User: The target is a DUF2470 domain-containing protein from an unclassified Deinococcus.

Target sequence: MTTLPHLSAEEAAAIIDHVNEDHPAELLLLARAFTPAPTPDAAAVTALYPDGLDLQVTHAAGQDTYRVPFTTTDVPPKGRLRATVAAARAQLNEQP

Starting minibinder sequence: QNFRVEHIRQVVLPDGEVLPPLIIPLVFPPGASIEEKARIAAEAIERNIAAAVAQHEEERRRRQ

Predicted complex (target, then binder):
């Protein structure tokens, strides 16, 4: 298939559950790098799409939701998330 | 290169009516500071909410 495949609901839910349970620090990196949230306390994935995800970011003033695009779609969905986290780390290491 | 995210915003009018979720594109220049990202986001959010409310009011007037 040469186009971006659609995620099944079951596949998306499994990825969401795994990343929220096992990778909360990495999700916080996404919030810090790619969203305007001031000093975010936590982040969780609330939806997963073939080309991105919805990230719910918790901070002192409440919660906001952001749709974050993946940096690549040329790999399976877990690899897309991994690449996006790597980009977030790289961006944060470049900030003063 | 610029990077972008979309802020997904629920808008509730003073009378309690809930608008469809507003999707607000935010575009940040490379190397934008936390303060610059906050400024860009605040301006985009204010502009997009005002436009959505105005469009809703115009649609309501046309239905009357």
């Amino acid at each position: 298939m040469t186009t971006l495949p659609h995620l099944s609901a079951e596949e998306a839910a499994a990825i969401i559950d795994h990343v929220n349970e096992d990778h909360p620090a990495e999700l916080l990196l996404l919030a810090r790098a790619f969203t305007p949230a001031p000093t975010p306390d936590a982040a969780a994935v609330t939806a997963l799409y073939p080309d991105g995800l919805d990230l719910q970011v918790t901070h002192a003033a409440g919660q906001d939701t952001y749709r974050v695009p993946f940096t690549t779609t040329d790999v399976p969905p877990k690899g897309r998330l991994r690449a996006t986290v790597a980009a977030a780390r790289a961006q944060l290491n470049e900030q003063p | 290169q610029n990077f972008r995210v979309e802020h997904i915003r629920q808008v509730v009018l003073p009378d309690g009516e809930v608008l469809p979720p507003l999707i607000i594109p935010l575009v940040f220049p490379p190397g934008a500071s936390i303060e610059e990202k906050a400024r860009i986001a605040a301006e985009a959010i204010e502009r997009n909410i005002a436009a959505a409310v105005a469009q809703h009011e115009e649609e309501r007037r046309r239905r009357q």

All structures and binding effects discussed here are computed estimates that only experiments could confirm.

Would the F3Y/I8L/K37W variant be a stronger or a weaker candidate for binding?

Expert: Weaker, the predictions suggest. In the starting binder, Phe3 rests against target Phe34 and Gln91, Ile8 lies against target Thr65 and Arg67, and Lys37 hydrogen-bonds to the backbone of target Arg32 and Ala33. A rigid tryptophan may be unable to make those bonds, but the variant cannot be placed reliably, and no single mutation can be blamed.

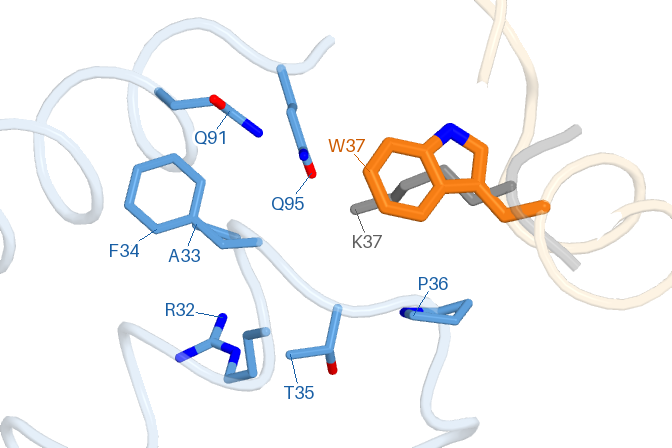
K37W near target Arg32, Ala33 and Pro36, with the old side chain gray, the new one orange and target residues blue. Throughout, dashed lines are the polar contacts of just the one model drawn; the text follows the consensus of the predictions, so the two can differ.

User: True or false: relative to the starting design, I8V would favor binding.

Expert: False; it is predicted to disfavor binding greatly. Binder Ile8, in the first strand, pairs its backbone with target Thr65 while its side chain covers Thr65 and Arg67. Valine is just one carbon smaller, yet no dependable binding arrangement emerges. The strand pairing may need that side-chain coverage for support.

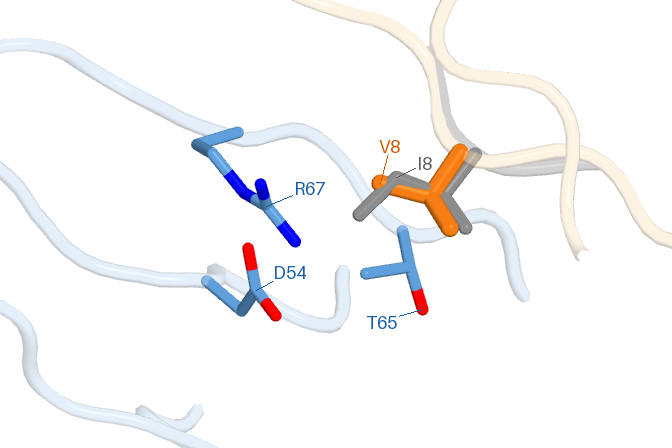
I8V beside target Asp54, Thr65 and Arg67.

User: With F3E/R4K/E6K, does the binder become less sticky toward the target?

Expert: Yes, far less sticky by prediction, and its position on the target becomes uncertain. Originally, binder Arg4 only grazes target Pro69, and Glu6 pairs its backbone with target Arg67. Lys6 could repel that arginine, while Glu3 would put a charge against the target's nonpolar Phe34 ring. Either might contribute.

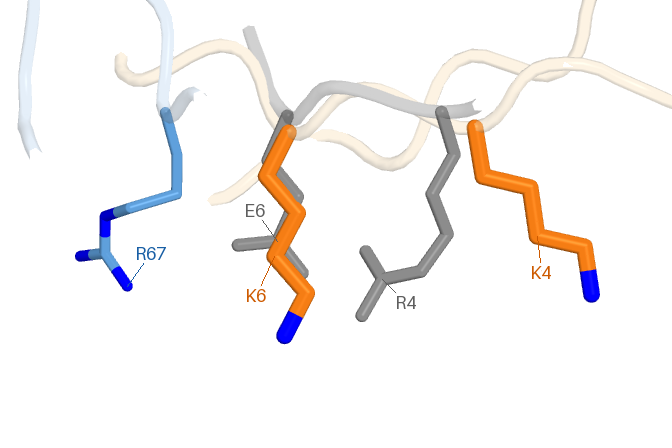
E6K and R4K with target Arg67.

User: Is binding preserved, improved, or reduced following F3Y/H7I/K37R?

Expert: Roughly preserved in the predictions, so the starting design stays. Binder Tyr3 adds a hydrogen bond to the backbone of target Ala33. Ile7 still touches target Asp64 and Tyr66 but lacks histidine's bond to the Thr65 backbone. Arg37, a long, positive donor like lysine, bonds to the target backbone at Arg32 and Thr35, and binder Arg9 gains a salt bridge with target Asp64. Gains and losses may cancel.

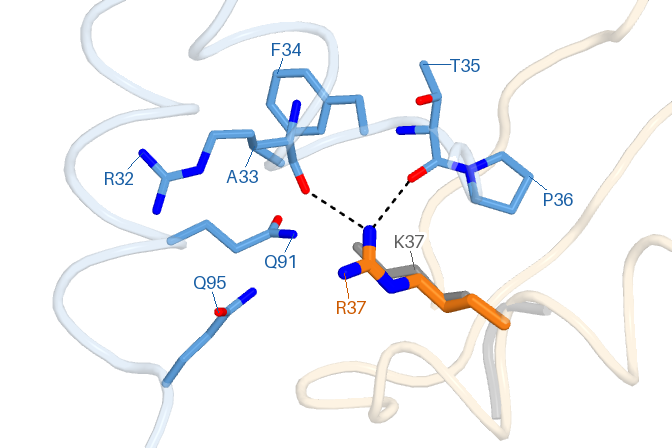
K37R beside target Arg32, Ala33, Thr35 and Pro36.

User: What would you expect F3Y alone to do to binding strength, if anything?

Expert: Probably nothing, going by the predictions, and it is not kept. Binder Tyr3 retains phenylalanine's contacts with target Phe34 and Gln91, and its hydroxyl reaches the Ala33 backbone. That bond may only repay the cost of taking the hydroxyl out of water.

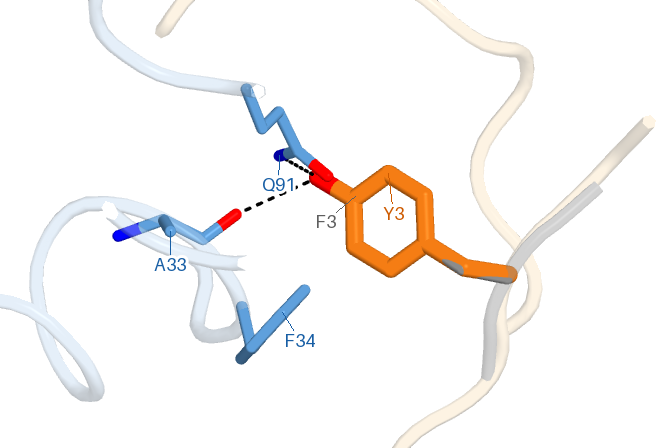
F3Y beside target Ala33, Phe34 and Gln91.

User: In which direction does E6R/K37Y push binding?

Expert: Sharply downward, as computed, with no trustworthy bound structure. Binder Arg6 would again bring a positive charge near target Arg67. In the helix, Tyr37 removes the amine that bonds to the backbone of target Arg32 and Ala33. Both are plausible costs, but they cannot be separated here.

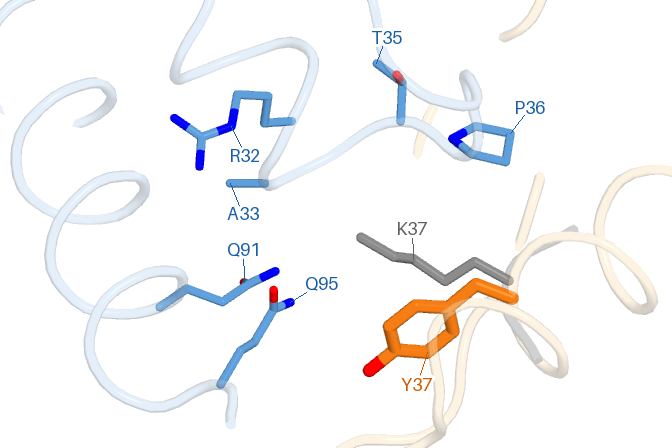
K37Y, with the variant laid onto the earlier design's pose, near target Arg32, Ala33 and Pro36.

User: Would I23L/F28W make a stronger or a weaker candidate?

Expert: Neither; its predicted binding seems equivalent, so it is set aside. In the binder's second strand, Leu23 settles against target Arg67, which isoleucine only brushes. Trp28 spreads over target Phe34, Thr35 and Pro36, where phenylalanine meets just Pro36. The contacts do not explain why the extra packing brings no benefit.

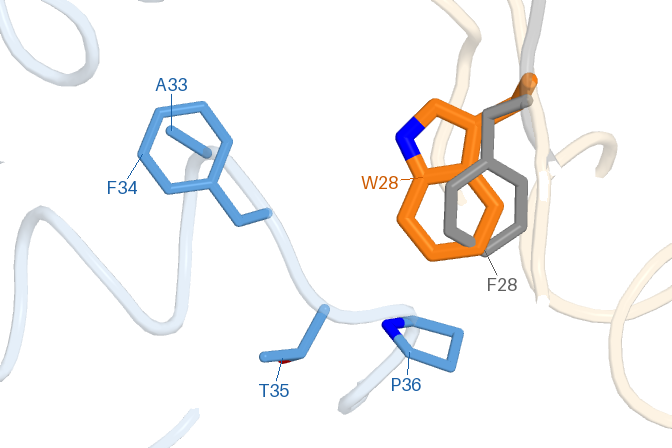
F28W beside target Phe34, Thr35 and Pro36.

User: True or false: H7F/I23L/K37E would favor binding.

Expert: False; predicted binding is much weaker, and the new contacts are uncertain. Binder Phe7 cannot make histidine's hydrogen bond to target Thr65, and Glu37 would offer a negative charge to target backbone oxygens that need a donor. Since Leu23 is tolerated in the previous variant, these two are the likelier causes.

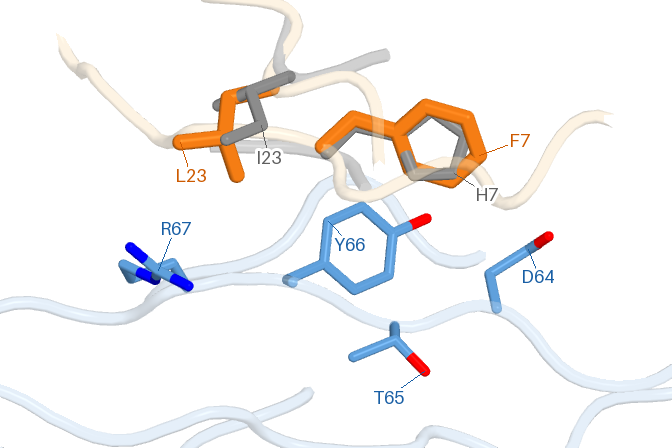
H7F and I23L along target Asp64 to Arg67.

User: Does V5I/I8Y make the binder less sticky?

Expert: No, it is predicted to become stickier, making this the best design so far. Binder Val5 touches target Phe34 and Val68, whereas Ile5 reaches Thr35, Tyr66 and Val68. Tyr8 keeps the backbone pairing with target Thr65 and adds hydrogen bonds to Asp54 and Arg67. A ring tipped with a hydroxyl seems suited to that charged patch, though fuller packing at position 5 may matter too.

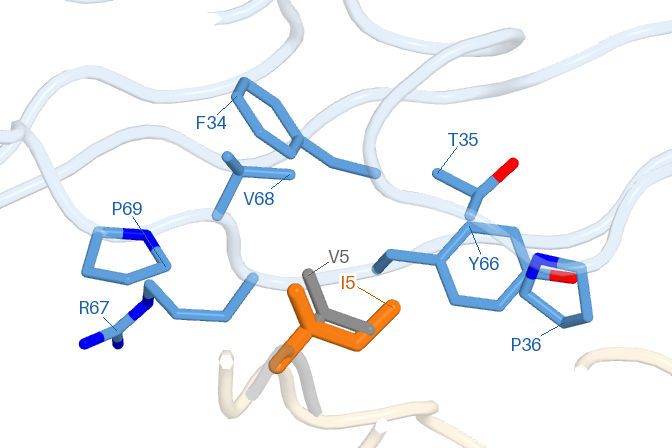
V5I among target Phe34, Thr35, Tyr66 and Val68.

User: Building on that design, is binding preserved, improved, or reduced following F3Y/I5L?

Expert: Reduced, according to the predictions. Binder Tyr3 touches target Phe34 and Pro69 just as phenylalanine now does, but Leu5 loses target Val68. Binder Lys37 also loses its bonds to target Arg32 and Thr35. As F3Y alone is neutral in the starting design, leucine's different branching is the more likely problem.

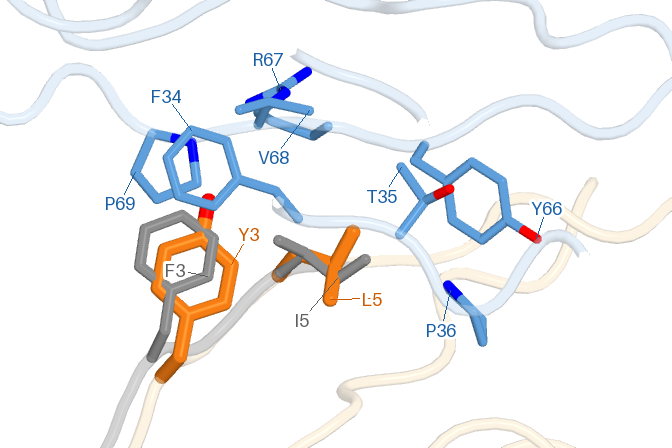
I5L and F3Y near target Phe34, Tyr66, Val68 and Pro69.

User: What would you expect E6Q/I34M/A38D to do to binding?

Expert: I would expect it to weaken binding greatly. Binder Gln6 keeps the backbone pairing with target Arg67 and adds packing there. In the helix, however, Met34 loses isoleucine's contact with target Pro38, and Lys37 loses its bonds to target Arg32 and Thr35. Asp38, like alanine, hardly reaches target Pro36, but its charge may be unwelcome beside nonpolar prolines.

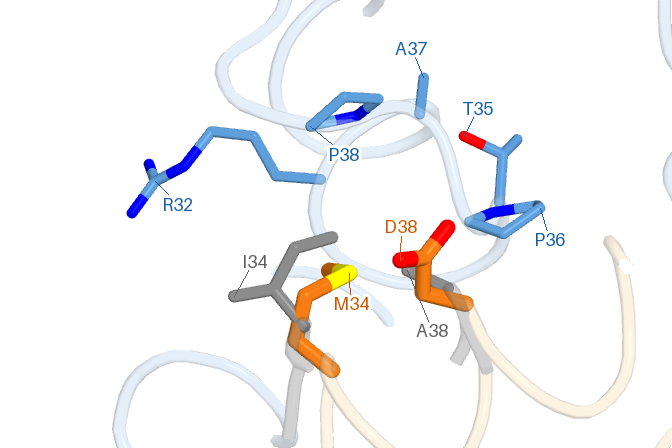
I34M and A38D near target Pro36, Ala37 and Pro38.

User: In which direction does H7Q/G31S push binding?

Expert: Upward in the predictions, and both mutations are carried forward. Binder Gln7 stays against target Tyr66 and trades histidine's bond to the Thr65 backbone for one to Asp64, a natural partner for an amide. Binder loop position 31 has no lasting target contact either way, so glutamine is the likelier contributor, although it is not tested alone.

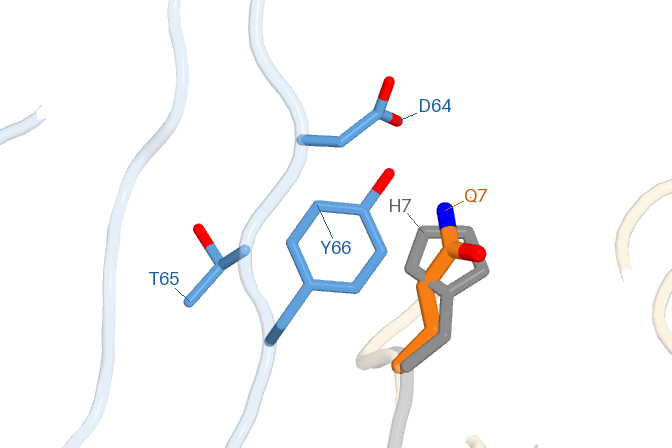
H7Q beside target Asp64, Thr65 and Tyr66.

User: Would adding A38M give a stronger or a weaker candidate?

Expert: Stronger, it seems from the modelling, and it becomes the best design so far. Binder Ala38 only skims target Pro36, while methionine reaches across to target Pro38. Binder Lys37 also regains packing against target Thr35. A long, flexible, nonpolar side chain appears to suit this proline-rich loop.

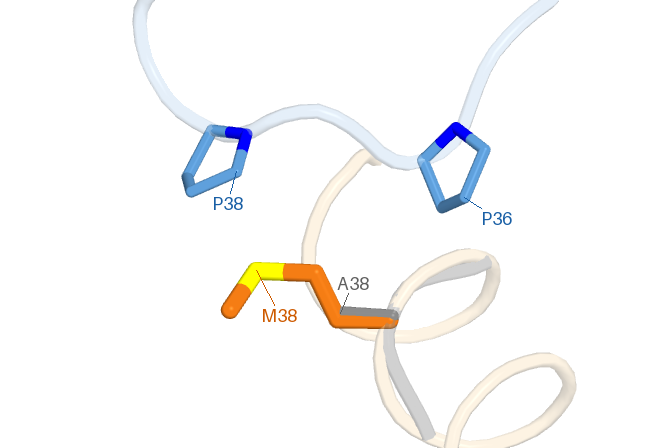
A38M beside target Pro36 and Pro38.

User: True or false: relative to the best design so far, I5T/E6R/L26F would favor binding.

Expert: False; it is expected to disfavor binding heavily, and no convincing complex emerges. Binder Ile5 sits among target Phe34, Thr35 and Tyr66, and Leu26 spans target Pro36 and Tyr66. Threonine would bring polarity into this cluster, phenylalanine might crowd it, and Arg6 could repel target Arg67. Their separate effects are unknown.

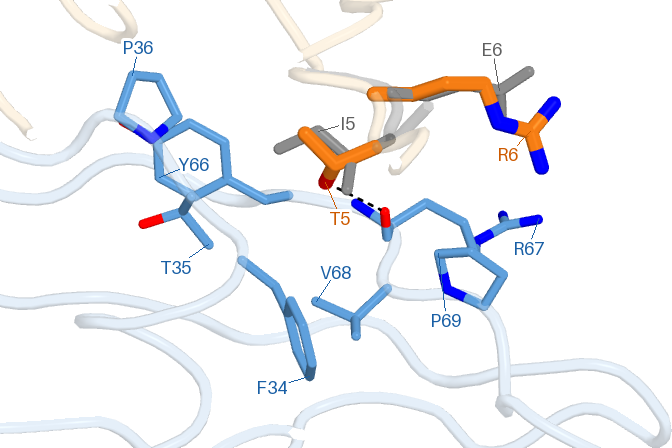
I5T and E6R near target Phe34, Thr35, Tyr66 and Arg67.

User: With F3L, does the binder become less sticky?

Expert: No, it is predicted to be about equally sticky, and Phe3 stays. Binder Leu3 still touches target Phe34, suggesting that a ring is not essential. Binder Lys37 loses its bonds to target Arg32 and Thr35 without evident cost, so that loss alone may not explain the earlier setbacks.

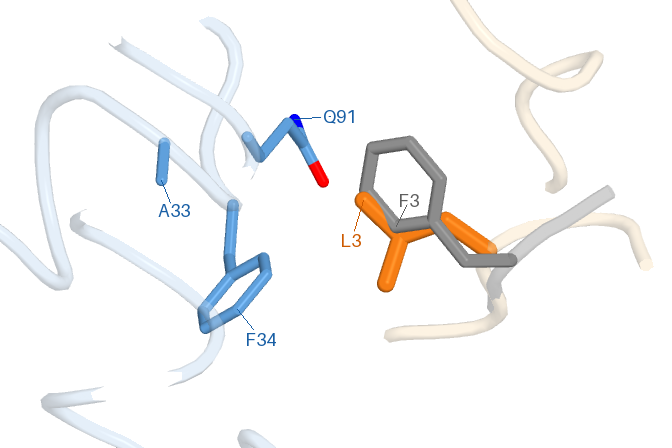
F3L beside target Ala33, Phe34 and Gln91.

User: Is binding preserved, improved, or reduced following I5H?

Expert: Greatly reduced, as computed, and the binder no longer has a well-defined placement. Its Ile5 fits among target Phe34, Thr35 and Tyr66. Histidine's flat, polar ring probably matches this mostly nonpolar space poorly, and here the one mutation accounts for the whole loss.

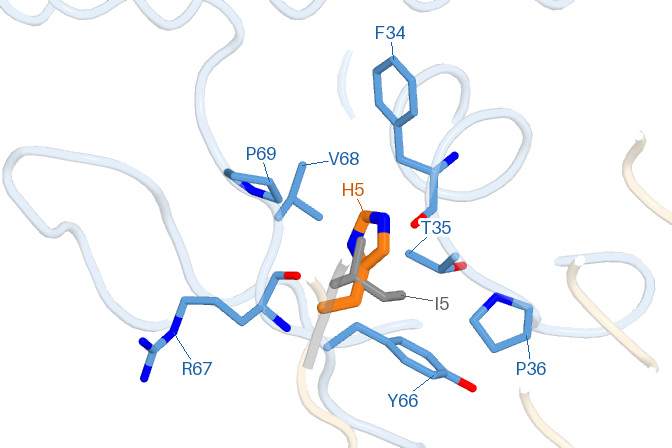
I5H among target Phe34, Thr35, Tyr66 and Val68.

User: What would you expect from E6W/P21E/S31G, if anything?

Expert: Probably stronger binding, on these predictions, and all three mutations are kept. Binder Trp6 retains glutamate's backbone pairing with target Arg67 and adds packing against Arg67 and Pro69, both good partners for a broad aromatic ring. Binder loop positions 21 and 31 make no persistent target contact before or after. Tryptophan is the apparent source of the gain, though the loops could act indirectly.

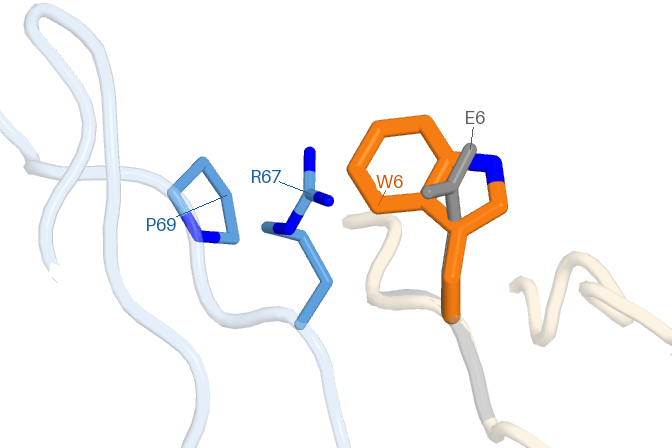
E6W beside target Arg67 and Pro69.

User: In which direction does Q7F/Y8K/M38W push binding?

Expert: Steeply downward, by prediction. Binder Phe7 touches target Asp64 and Tyr66 but gives up glutamine's hydrogen bond. Lys8 gains a salt bridge with target Asp54, yet loses tyrosine's bond to Arg67 and puts a like charge beside it. Trp38 only grazes the target prolines, losing methionine's packing. Any of these could outweigh the salt bridge.

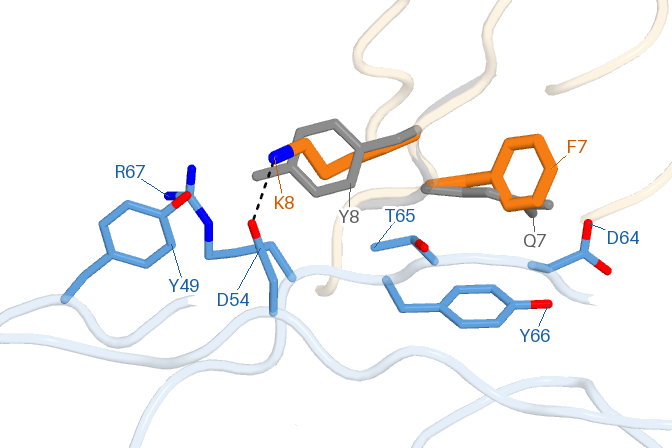
Y8K and Q7F near target Asp54, Asp64, Tyr66 and Arg67.

User: Which design is best overall, and what does this target want from a binder?

Expert: The best carries V5I/E6W/H7Q/I8Y/P21E/A38M and is predicted to bind far better than the starting design, with a confidently modelled interface.

Final sequence: QNFRIWQYRQVVLPDGEVLPELIIPLVFPPGASIEEKMRIAAEAIERNIAAAVAQHEEERRRRQ

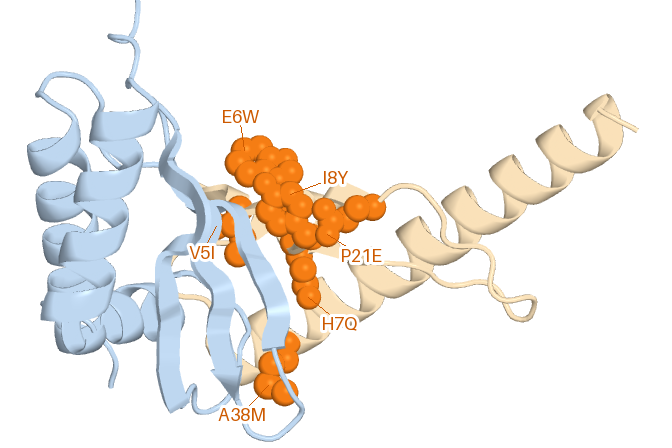
The whole final complex, with the target pale blue, the binder pale orange and side chains that differ from the start as orange spheres.

The predictions favor a binder strand whose backbone pairs with target Thr65 and Arg67, supported by well-matched side chains. These are a nonpolar, beta-branched isoleucine at position 5, a broad aromatic at 6 over target Arg67 and Pro69, a hydrogen-bond donor at 7 for target Asp64, and tyrosine at 8 linking target Asp54 and Arg67. Binder Arg9 adds a salt bridge to target Asp64, while position 3 accepts phenylalanine, tyrosine or leucine against target Phe34.

They also favor nonpolar cover for target Pro36 and Pro38, supplied by binder Leu26, Phe28, Ile34, Met38 and Ala41, with lysine or perhaps arginine at 37 bonding to the nearby target backbone.

The clearest things to avoid in the binder are histidine at 5 and valine at 8. With less certainty, since these appear only in combinations, the predictions also disfavor leucine or threonine at 5, positive charge at 6 or 8, phenylalanine at 7, and acidic or bulky aromatic residues at 37 and 38.